Designing a minibinder for the cAMP receptor protein

This site on the bacterial cAMP receptor protein poses two chemical problems. An exposed strand edge offers backbone groups that need hydrogen-bond partners, while the neighbouring helices mix greasy side chains with charged ones. Our 91-residue minibinder, five strands and a helix, has to suit both surfaces at once.

Target sequence: MALLDGQTRSATVSALENSELFIIQRNQFLEFLKEHPEISIALMQELSKRLRSADMQIKSLSLKDAEGKVATVILQLANDIGKIRQGIVEIEKLPLQQDLANMAGTSRETISRTLHSFVKKGLIELEGSKLRIFNYEKFKNTYA

Starting binder: DDEVVAVFARSGNRYRFVFILRNPETGTTSLLIYDLEIDPDNPNRADVRATTIVIGPDGTILLRKFDFRKRYDDPNDPRLRVYLGLARLPQ

This is the structural model for those sequences.
């Protein structure tokens, strides 16, 4: 079945006005590869490498986006129900992780991983349902 | 049943190749784009720009990535041979 959807086709076609345009179908491309084996290997290696690099970058961006979402929820909770004790902001009863996920627009598994990442970085402490932000201004400036 | 795997566009000495790759595991579509400009006075000189666009299963753009830009001026460069070979694709 055709790989072009409307968005893909629109981006491709509108890029070069006053151009000769050629659509390359599977059989035509396979014949090209058979006729040019050394070029074909190099081309496939380059395309594969570029795709892998893009996949890695998407995963990296998704992780950083998750941290921003979770931090926003934590800052909202700190402002709404947080208590200051000796310069530390404390949330005495953190909502359930599924509720945090709904608030952040992410998955419960992402909430869990992201909270533990914040603990590992020394930004927060978790004890039961209690969350402490060791340096509220630093946390806010890093993720706000 | 004709599956489209690439789109090639030519305007004078300028060429665009768009390779269309679908990831069945994620439903994403990757556009691996090459923009090639061959020097009209010296066919062994070409400027190549490569960019990647990844489109999610819902049609949103997940990534726009600049990959590289490089000028090729060595006829024995295997990468130049690949890009010149692509210019023969619609033939």
């Amino acid at each position: 079945m055709a790989l072009l959807d409307g968005q893909t086709r629109s981006a491709t076609v509108s890029a070069l006005e006053n151009s000769e345009l050629f659509i390359i179908q599977r059989n035509q491309f396979l014949e090209f590869l058979k006729e040019h084996p050394e070029i074909s290997i190099a081309l496939m290696q380059e395309l594969s490498k570029r795709l892998r690099s893009a996949d890695m970058q998407i995963k990296s961006l998704s992780l950083k986006d998750a941290e921003g979402k979770v931090a926003t929820v934590i800052l909202q909770l700190a402002n709404d129900i947080g208590k200051i004790r000796q310069g530390i902001v404390e949330i005495e009863k953190l909502p359930l992780q599924q509720d945090l996920a709904n608030m952040a627009g992410t998955s419960r598994e992402t909430i869990s991983r992201t909270l533990h990442s914040f603990v590992k970085k020394g930004l927060i402490e978790l004890e039961g349902s209690k969350l402490r932000i060791f340096n509220y201004e630093k946390f806010k400036n890093t993720y706000a | 049943d004709d599956e489209v795997v690439a789109v090639f566009a030519r305007s004078g000495n300028r060429y665009r190749f768009v390779f269309i790759l679908r990831n069945p595991e994620t439903g994403t579509t990757s556009l691996l784009i090459y923009d090639l400009e061959i020097d009209p006075d010296n066919p062994n000189r070409a400027d190549v720009r490569a960019t990647t666009i990844v489109i999610g299963p819902d049609g949103t753009i997940l990534l726009r990535k600049f990959d590289f830009r490089k000028r090729y001026d060595d006829p024995n460069d295997p990468r130049l041979r690949v890009y010149l070979g692509l210019a023969r694709l619609p033939q």

Every structure here, and every gain or loss, is a computational estimate rather than a measurement. Each trial edits the baseline, the best design so far, which is initially the starting binder.

Q: Imagine a binder differing from the baseline only by Leu31Val + Asp67Glu. How would its affinity compare?

A: Much lower, by prediction, with no reliable pose. In the baseline, binder Leu31 in strand 3 touches target Thr8, and Asp67 in strand 5 forms a salt bridge with target Arg50. Glutamate keeps the charge but reaches farther, perhaps spoiling that geometry.

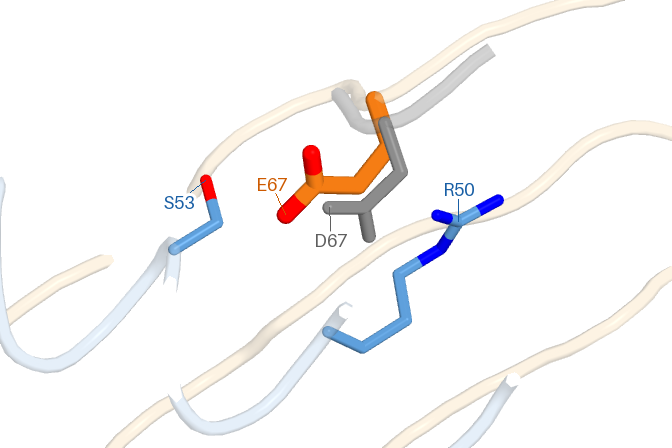
Asp67Glu beside target Arg50 and Ser53, with the old side chain gray, the new one orange and target residues blue. Throughout, dashed lines are the polar contacts of just the one model drawn; only those that persist from model to model count as bonds in the text.

Q: If we introduce Phe68Arg + Arg88Thr, should we expect improvement?

A: No, expect a steep decline and an uncertain pose. Binder Phe68 in strand 5 only grazes target Glu46, and helical Arg88 has no steady partner, so contacts do not explain this.

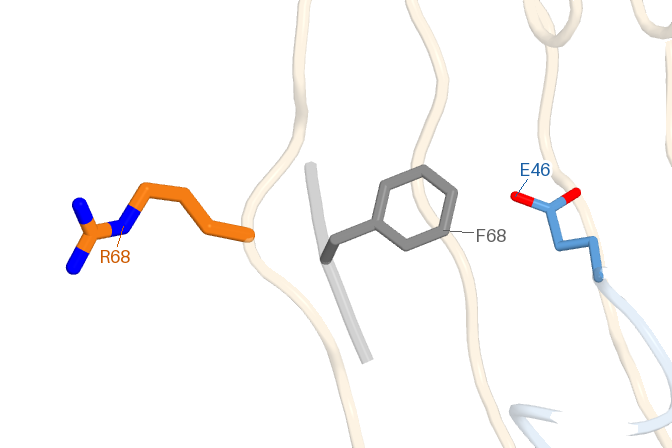
Phe68Arg near target Glu46, overlaid on the baseline pose.

Q: Is Glu3Asp + Phe19Met + Leu86Ile expected to increase affinity?

A: No, a large decrease is expected, without a dependable pose. The binder's loop residue Glu3 bonds backbone to backbone with target Arg26. Its Phe19 (strand 2) covers target Phe29, Leu43 and Leu47, and helical Leu86 shares Leu43. That greasy patch may be particular about shape.

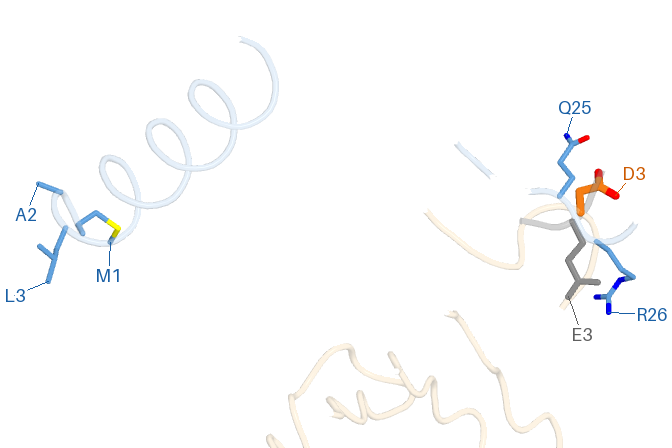
Glu3Asp among target Met1, Ala2, Leu3, Gln25 and Arg26.

Q: In the model, does Val7Ile + Ala50Gly tighten or loosen the complex?

A: It loosens the modelled complex greatly, leaving placement uncertain. Binder Val7 in strand 1 rests against target Leu21, while Ala50 in strand 4 brushes target Arg50. Isoleucine might crowd its neighbour, or glycine might weaken the sheet.

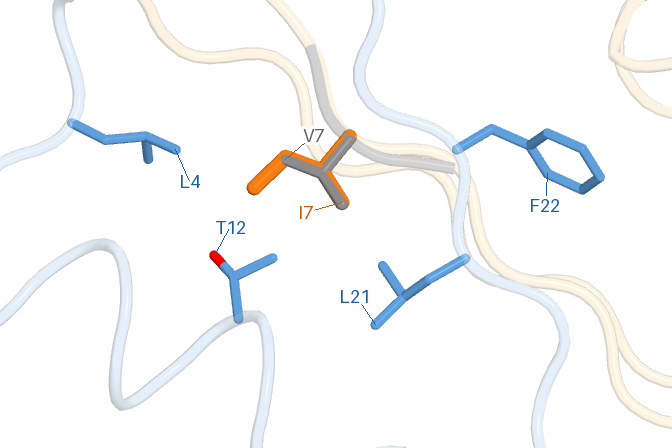
Val7Ile near target Leu4, Thr12, Leu21 and Phe22, overlaid on the baseline pose.

Q: How would affinity compare with Glu3Lys + Phe8Ile + Leu89Tyr?

A: It is predicted to be far lower, with no trustworthy pose. Binder Phe8 in strand 1 meets target Phe22 through both backbone and side chain, and helical Leu89 nestles against target Ile24 and Phe32. The edits remove one ring, add a bulky one and reverse the loop's charge at position 3; any could be responsible.

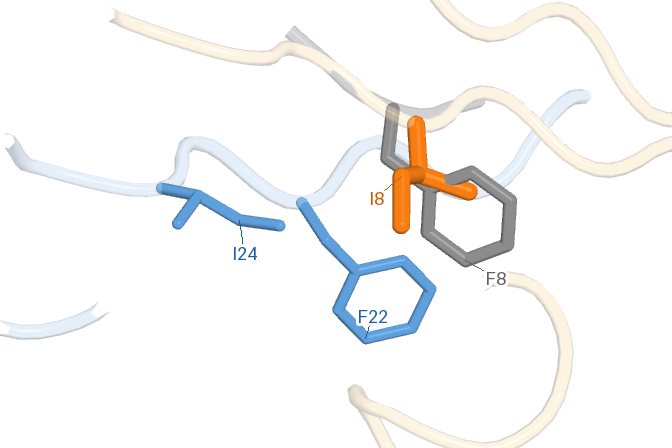
Phe8Ile beside target Phe22 and Ile24.

Q: Should we expect Lys65Ile + Pro90Ala to improve the binder?

A: No, expect a sharp decline and no settled pose. Binder Lys65 in strand 5 hydrogen-bonds to target Ser53, which isoleucine's side chain cannot do. Alanine also offers target Phe22 less surface than the binder's loop residue Pro90.

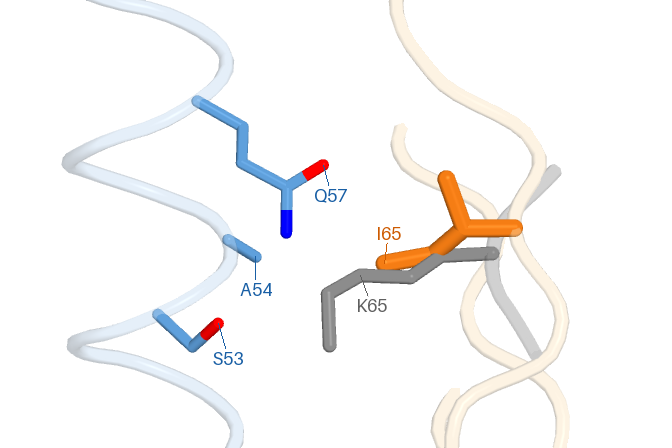
Lys65Ile beside target Ser53, Ala54 and Gln57.

Q: Is an affinity increase expected from Phe8Tyr + Arg10Met + Val82Thr?

A: No, a decrease is expected. In binder strand 1, Tyr8 only skims target Phe22, and Met10 loses arginine's salt bridge and backbone bond to target Glu20. Helical Thr82 keeps valine's contacts with target Ile39 and Leu43, so weakened strand pairing is the likelier cause.

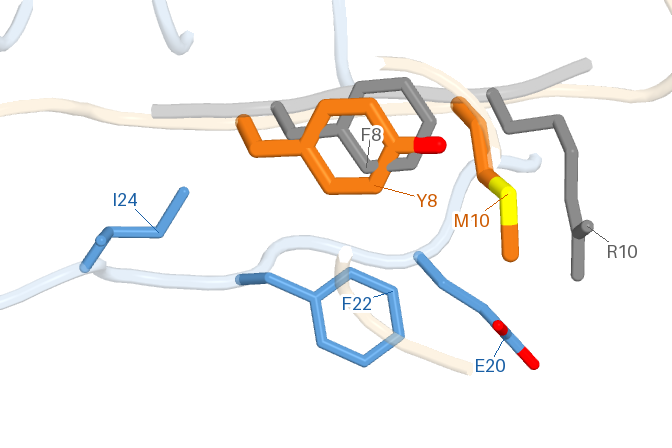
Phe8Tyr and Arg10Met beside target Glu20, Phe22 and Ile24.

Q: Does Asp2Ile + Tyr34Met tighten or loosen the modelled complex?

A: It loosens it markedly, and the pose becomes unreliable. Binder Asp2, in the opening loop, touches target Gln25. Tyr34 in strand 3 hydrogen-bonds to target Glu46 and Arg50 while leaning on Leu47. Methionine can supply the greasy surface but lacks the hydroxyl.

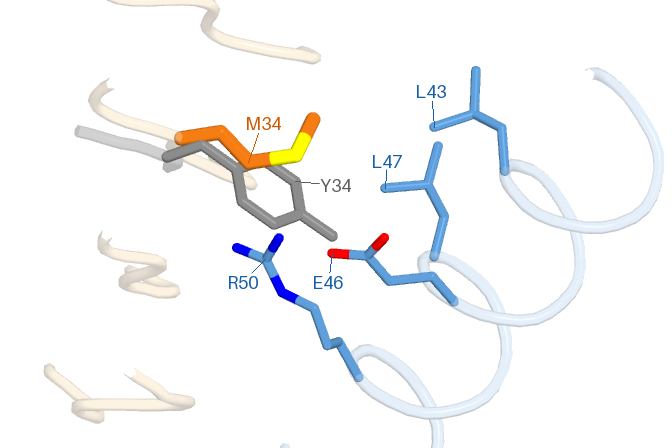
Tyr34Met among target Leu43, Glu46, Leu47 and Arg50.

Q: Imagine the baseline with Val5Asp + Tyr34Glu. Where would its affinity stand?

A: Far lower, the model predicts, with no convincing pose. Binder Val5 in strand 1 lies against target Ile24, Arg26 and Phe29, a largely nonpolar setting for aspartate. Glu34 could attract target Arg50 but might also repel Glu46.

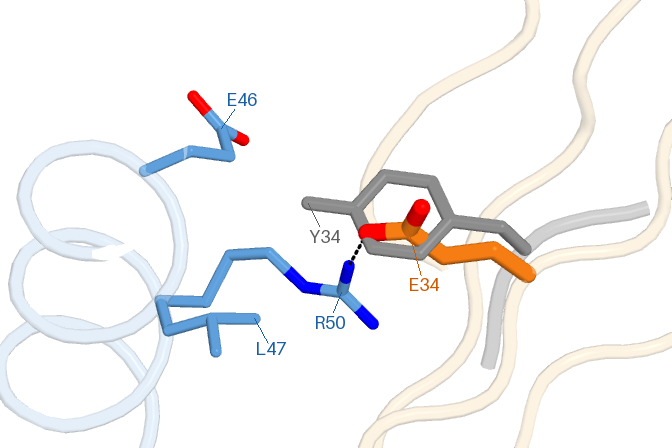
Tyr34Glu beside target Glu46, Leu47 and Arg50.

Q: If we introduce Arg64Glu + Val82Met, should we expect improvement?

A: Yes, a large improvement is expected, and this becomes the baseline. Binder Met82 keeps target Ile39 and Leu43 and also reaches Ala42, suggesting that the longer chain fills the patch better. Position 64 in strand 5 has no steady target contact before or after, though its charge reversal could contribute.

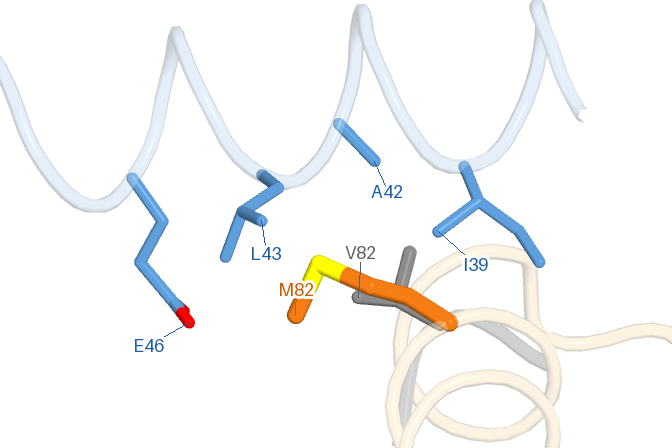
Val82Met among target Ile39, Ala42, Leu43 and Glu46.

Q: Is Val7Asp + Leu32Lys + Tyr34Phe expected to raise affinity?

A: No, a large drop is expected, with the pose in doubt. Binder Leu32 in strand 3 lies against target Leu47 and Leu51, unpromising company for lysine. Asp7 likewise brings charge near target Leu21, and Phe34 lacks tyrosine's hydrogen-bonding hydroxyl.

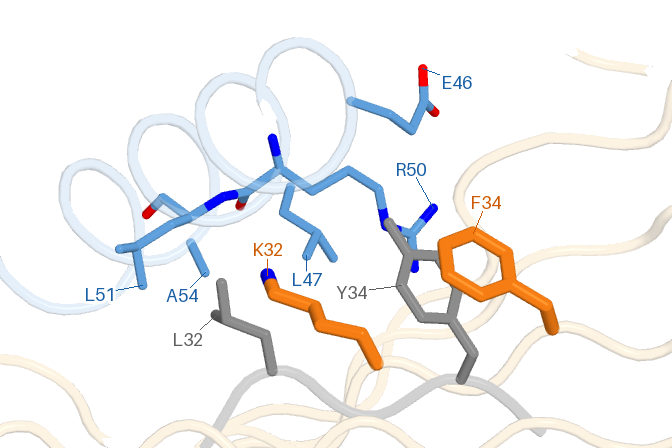
Leu32Lys and Tyr34Phe near target Glu46, Leu47, Arg50, Leu51 and Ala54.

Q: In the model, does Phe8Tyr + Thr52Val + Leu86Tyr tighten or loosen the complex?

A: It loosens it greatly, and no firm pose is predicted. Binder Thr52 in strand 4 hydrogen-bonds to target Arg50, which valine's side chain cannot. Tyrosines may also crowd the spots where binder Phe8 meets target Ile24 and Leu86 meets target Phe32 and Leu43.

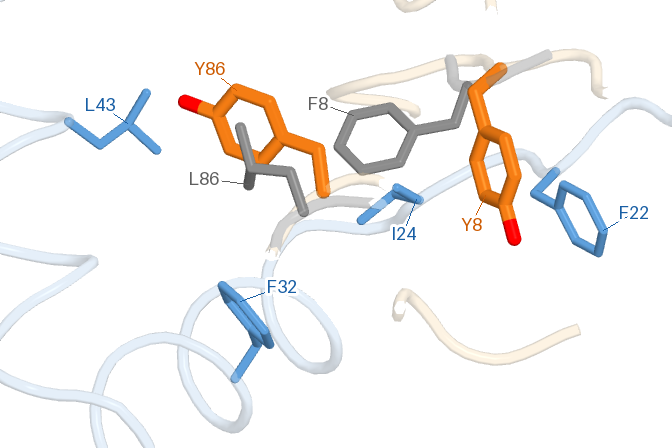
Phe8Tyr and Leu86Tyr near target Phe22, Ile24, Phe32 and Leu43, overlaid on the baseline pose.

Q: How would a binder with Glu3Arg + Ile33Met compare in affinity?

A: Its predicted affinity is much lower. Both backbone bonds survive, from binder position 3 to target Arg26 and from position 33 in strand 3 to target Arg50. However, Glu3's salt bridge with Arg26 gives way to two neighbouring positive charges, a plausible cost. Binder Leu86 also loses target Leu43.

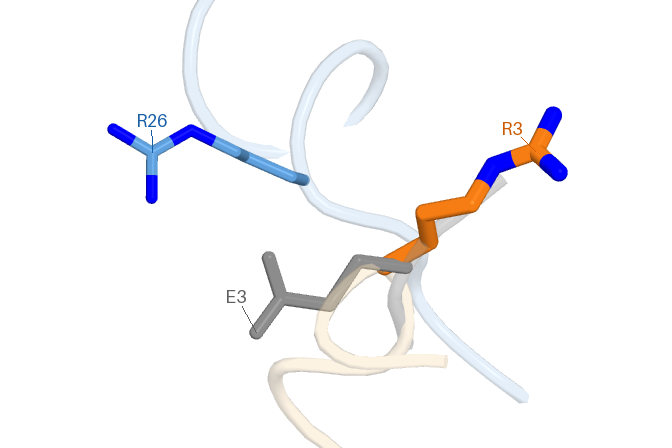
Glu3Arg beside target Arg26.

Q: Should we expect improvement from Phe8Pro + Arg10Gly + Leu32Glu?

A: No, expect a severe decline without a credible pose. Binder Pro8 lacks the backbone NH used in strand pairing, Gly10 cannot form a salt bridge with target Glu20, and Glu32 puts charge beside target leucines.

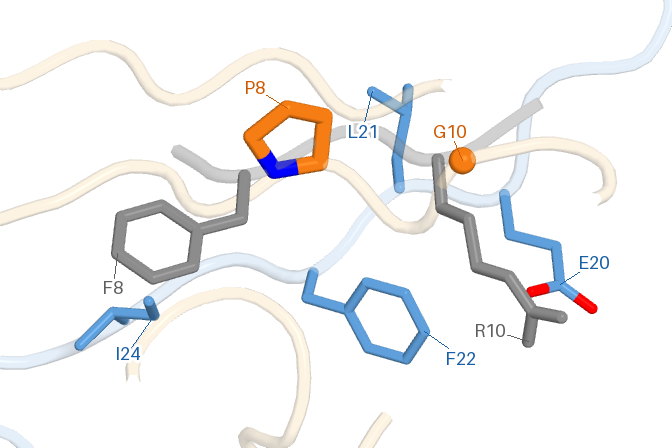
Phe8Pro and Arg10Gly along target Glu20, Leu21, Phe22 and Ile24.

Q: Is Arg10His + Leu32Arg expected to increase affinity?

A: No, a large decrease is expected, and placement is uncertain. Binder His10, shorter and mostly neutral, is probably a poor partner for target Glu20, while Arg32 brings charge to target Leu47 and Leu51.

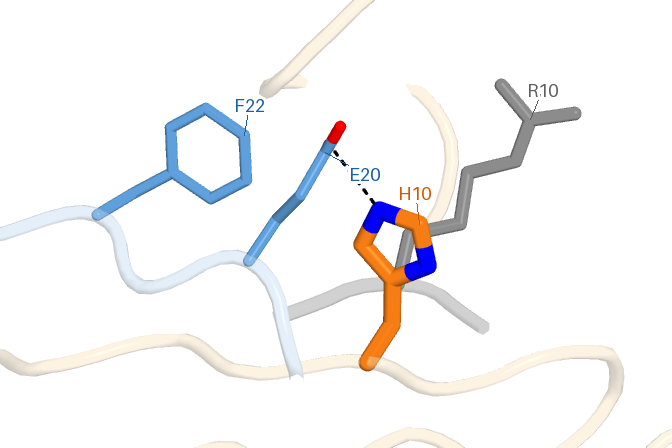
Arg10His beside target Glu20 and Phe22.

Q: Does Ala9Lys + Leu32Pro + Arg49Leu tighten or loosen the modelled complex?

A: It tightens it, and this becomes the baseline. In binder strand 1, Lys9 lies against target Leu21, which alanine only grazed. Pro32 loses target Leu51 but keeps Leu47 and stays nonpolar. Position 49 in strand 4 has no steady target contact either way. No single edit can claim the gain.

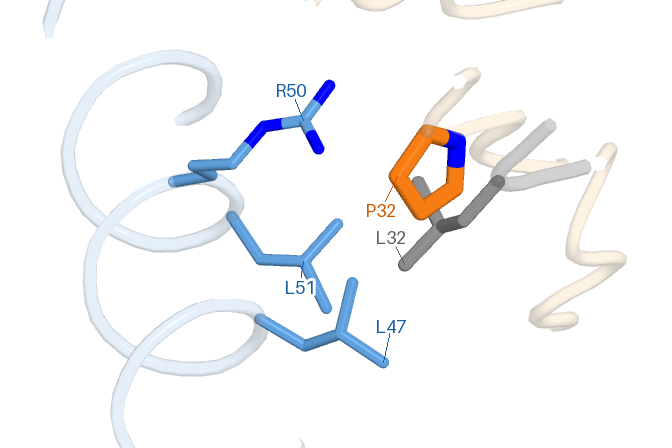
Leu32Pro beside target Leu47, Arg50 and Leu51.

Q: Imagine adding Ala6Ile + Ile33Val to the baseline. How would affinity compare?

A: It is predicted to fall a long way, with no reliable pose. Binder Ala6 in strand 1 sits against target Ile24 and bonds to its backbone, perhaps leaving little room for isoleucine. Binder Ile33 bonds to target Arg50 through its backbone, so valine's effect is unclear.

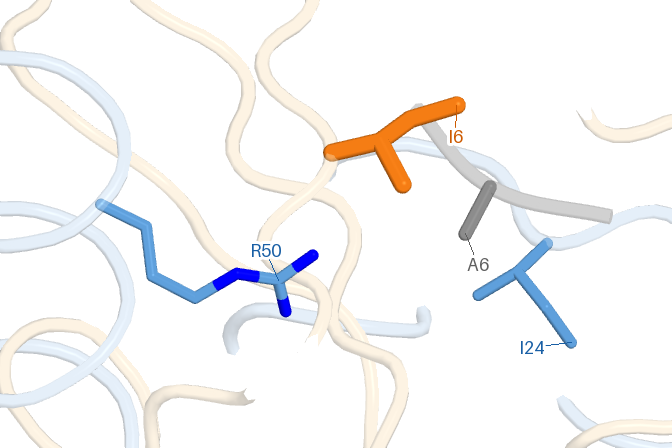
Ala6Ile and Ile33Val's variant is overlaid on the baseline pose, showing Ala6Ile with target Ile24 and Arg50.

The best design overall carries Ala9Lys + Leu32Pro + Arg49Leu + Arg64Glu + Val82Met. It is predicted to bind far better than the start, with a confidently modelled interface.

Final binder: DDEVVAVFKRSGNRYRFVFILRNPETGTTSLPIYDLEIDPDNPNRADVLATTIVIGPDGTILLEKFDFRKRYDDPNDPRLRMYLGLARLPQ

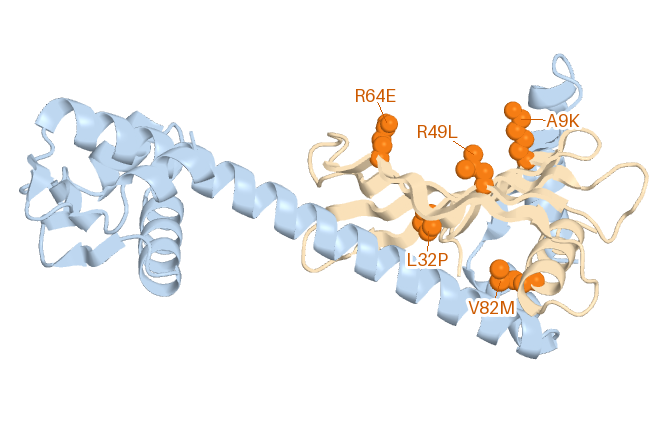
The final complex, with the target pale blue, the binder pale orange and side chains changed from the start as orange spheres.

What does this target want? Since edits always come in groups, the lessons for individual positions are inferences. The predictions favor a binder strand paired along target Glu20 to Ile24, with nonpolar Val5 and Val7, small Ala6, aromatic Phe8, and Arg10 to meet target Glu20. Just before that strand, they favor glutamate at binder position 3, near target Arg26.

On the helices, they favor greasy cover from binder Phe19, Met82, Leu86 and Leu89, with a nonpolar residue at 32. Target Glu46 and Arg50 call for polar partners: binder Tyr34 for both, Arg79 and Tyr83 for Glu46, and Thr52 and Asp67 for Arg50. Binder Lys65 serves target Ser53. The predictions disfavor burying charge in the greasy patches, disrupting the paired strand, and removing the hydroxyls at binder positions 34 and 52.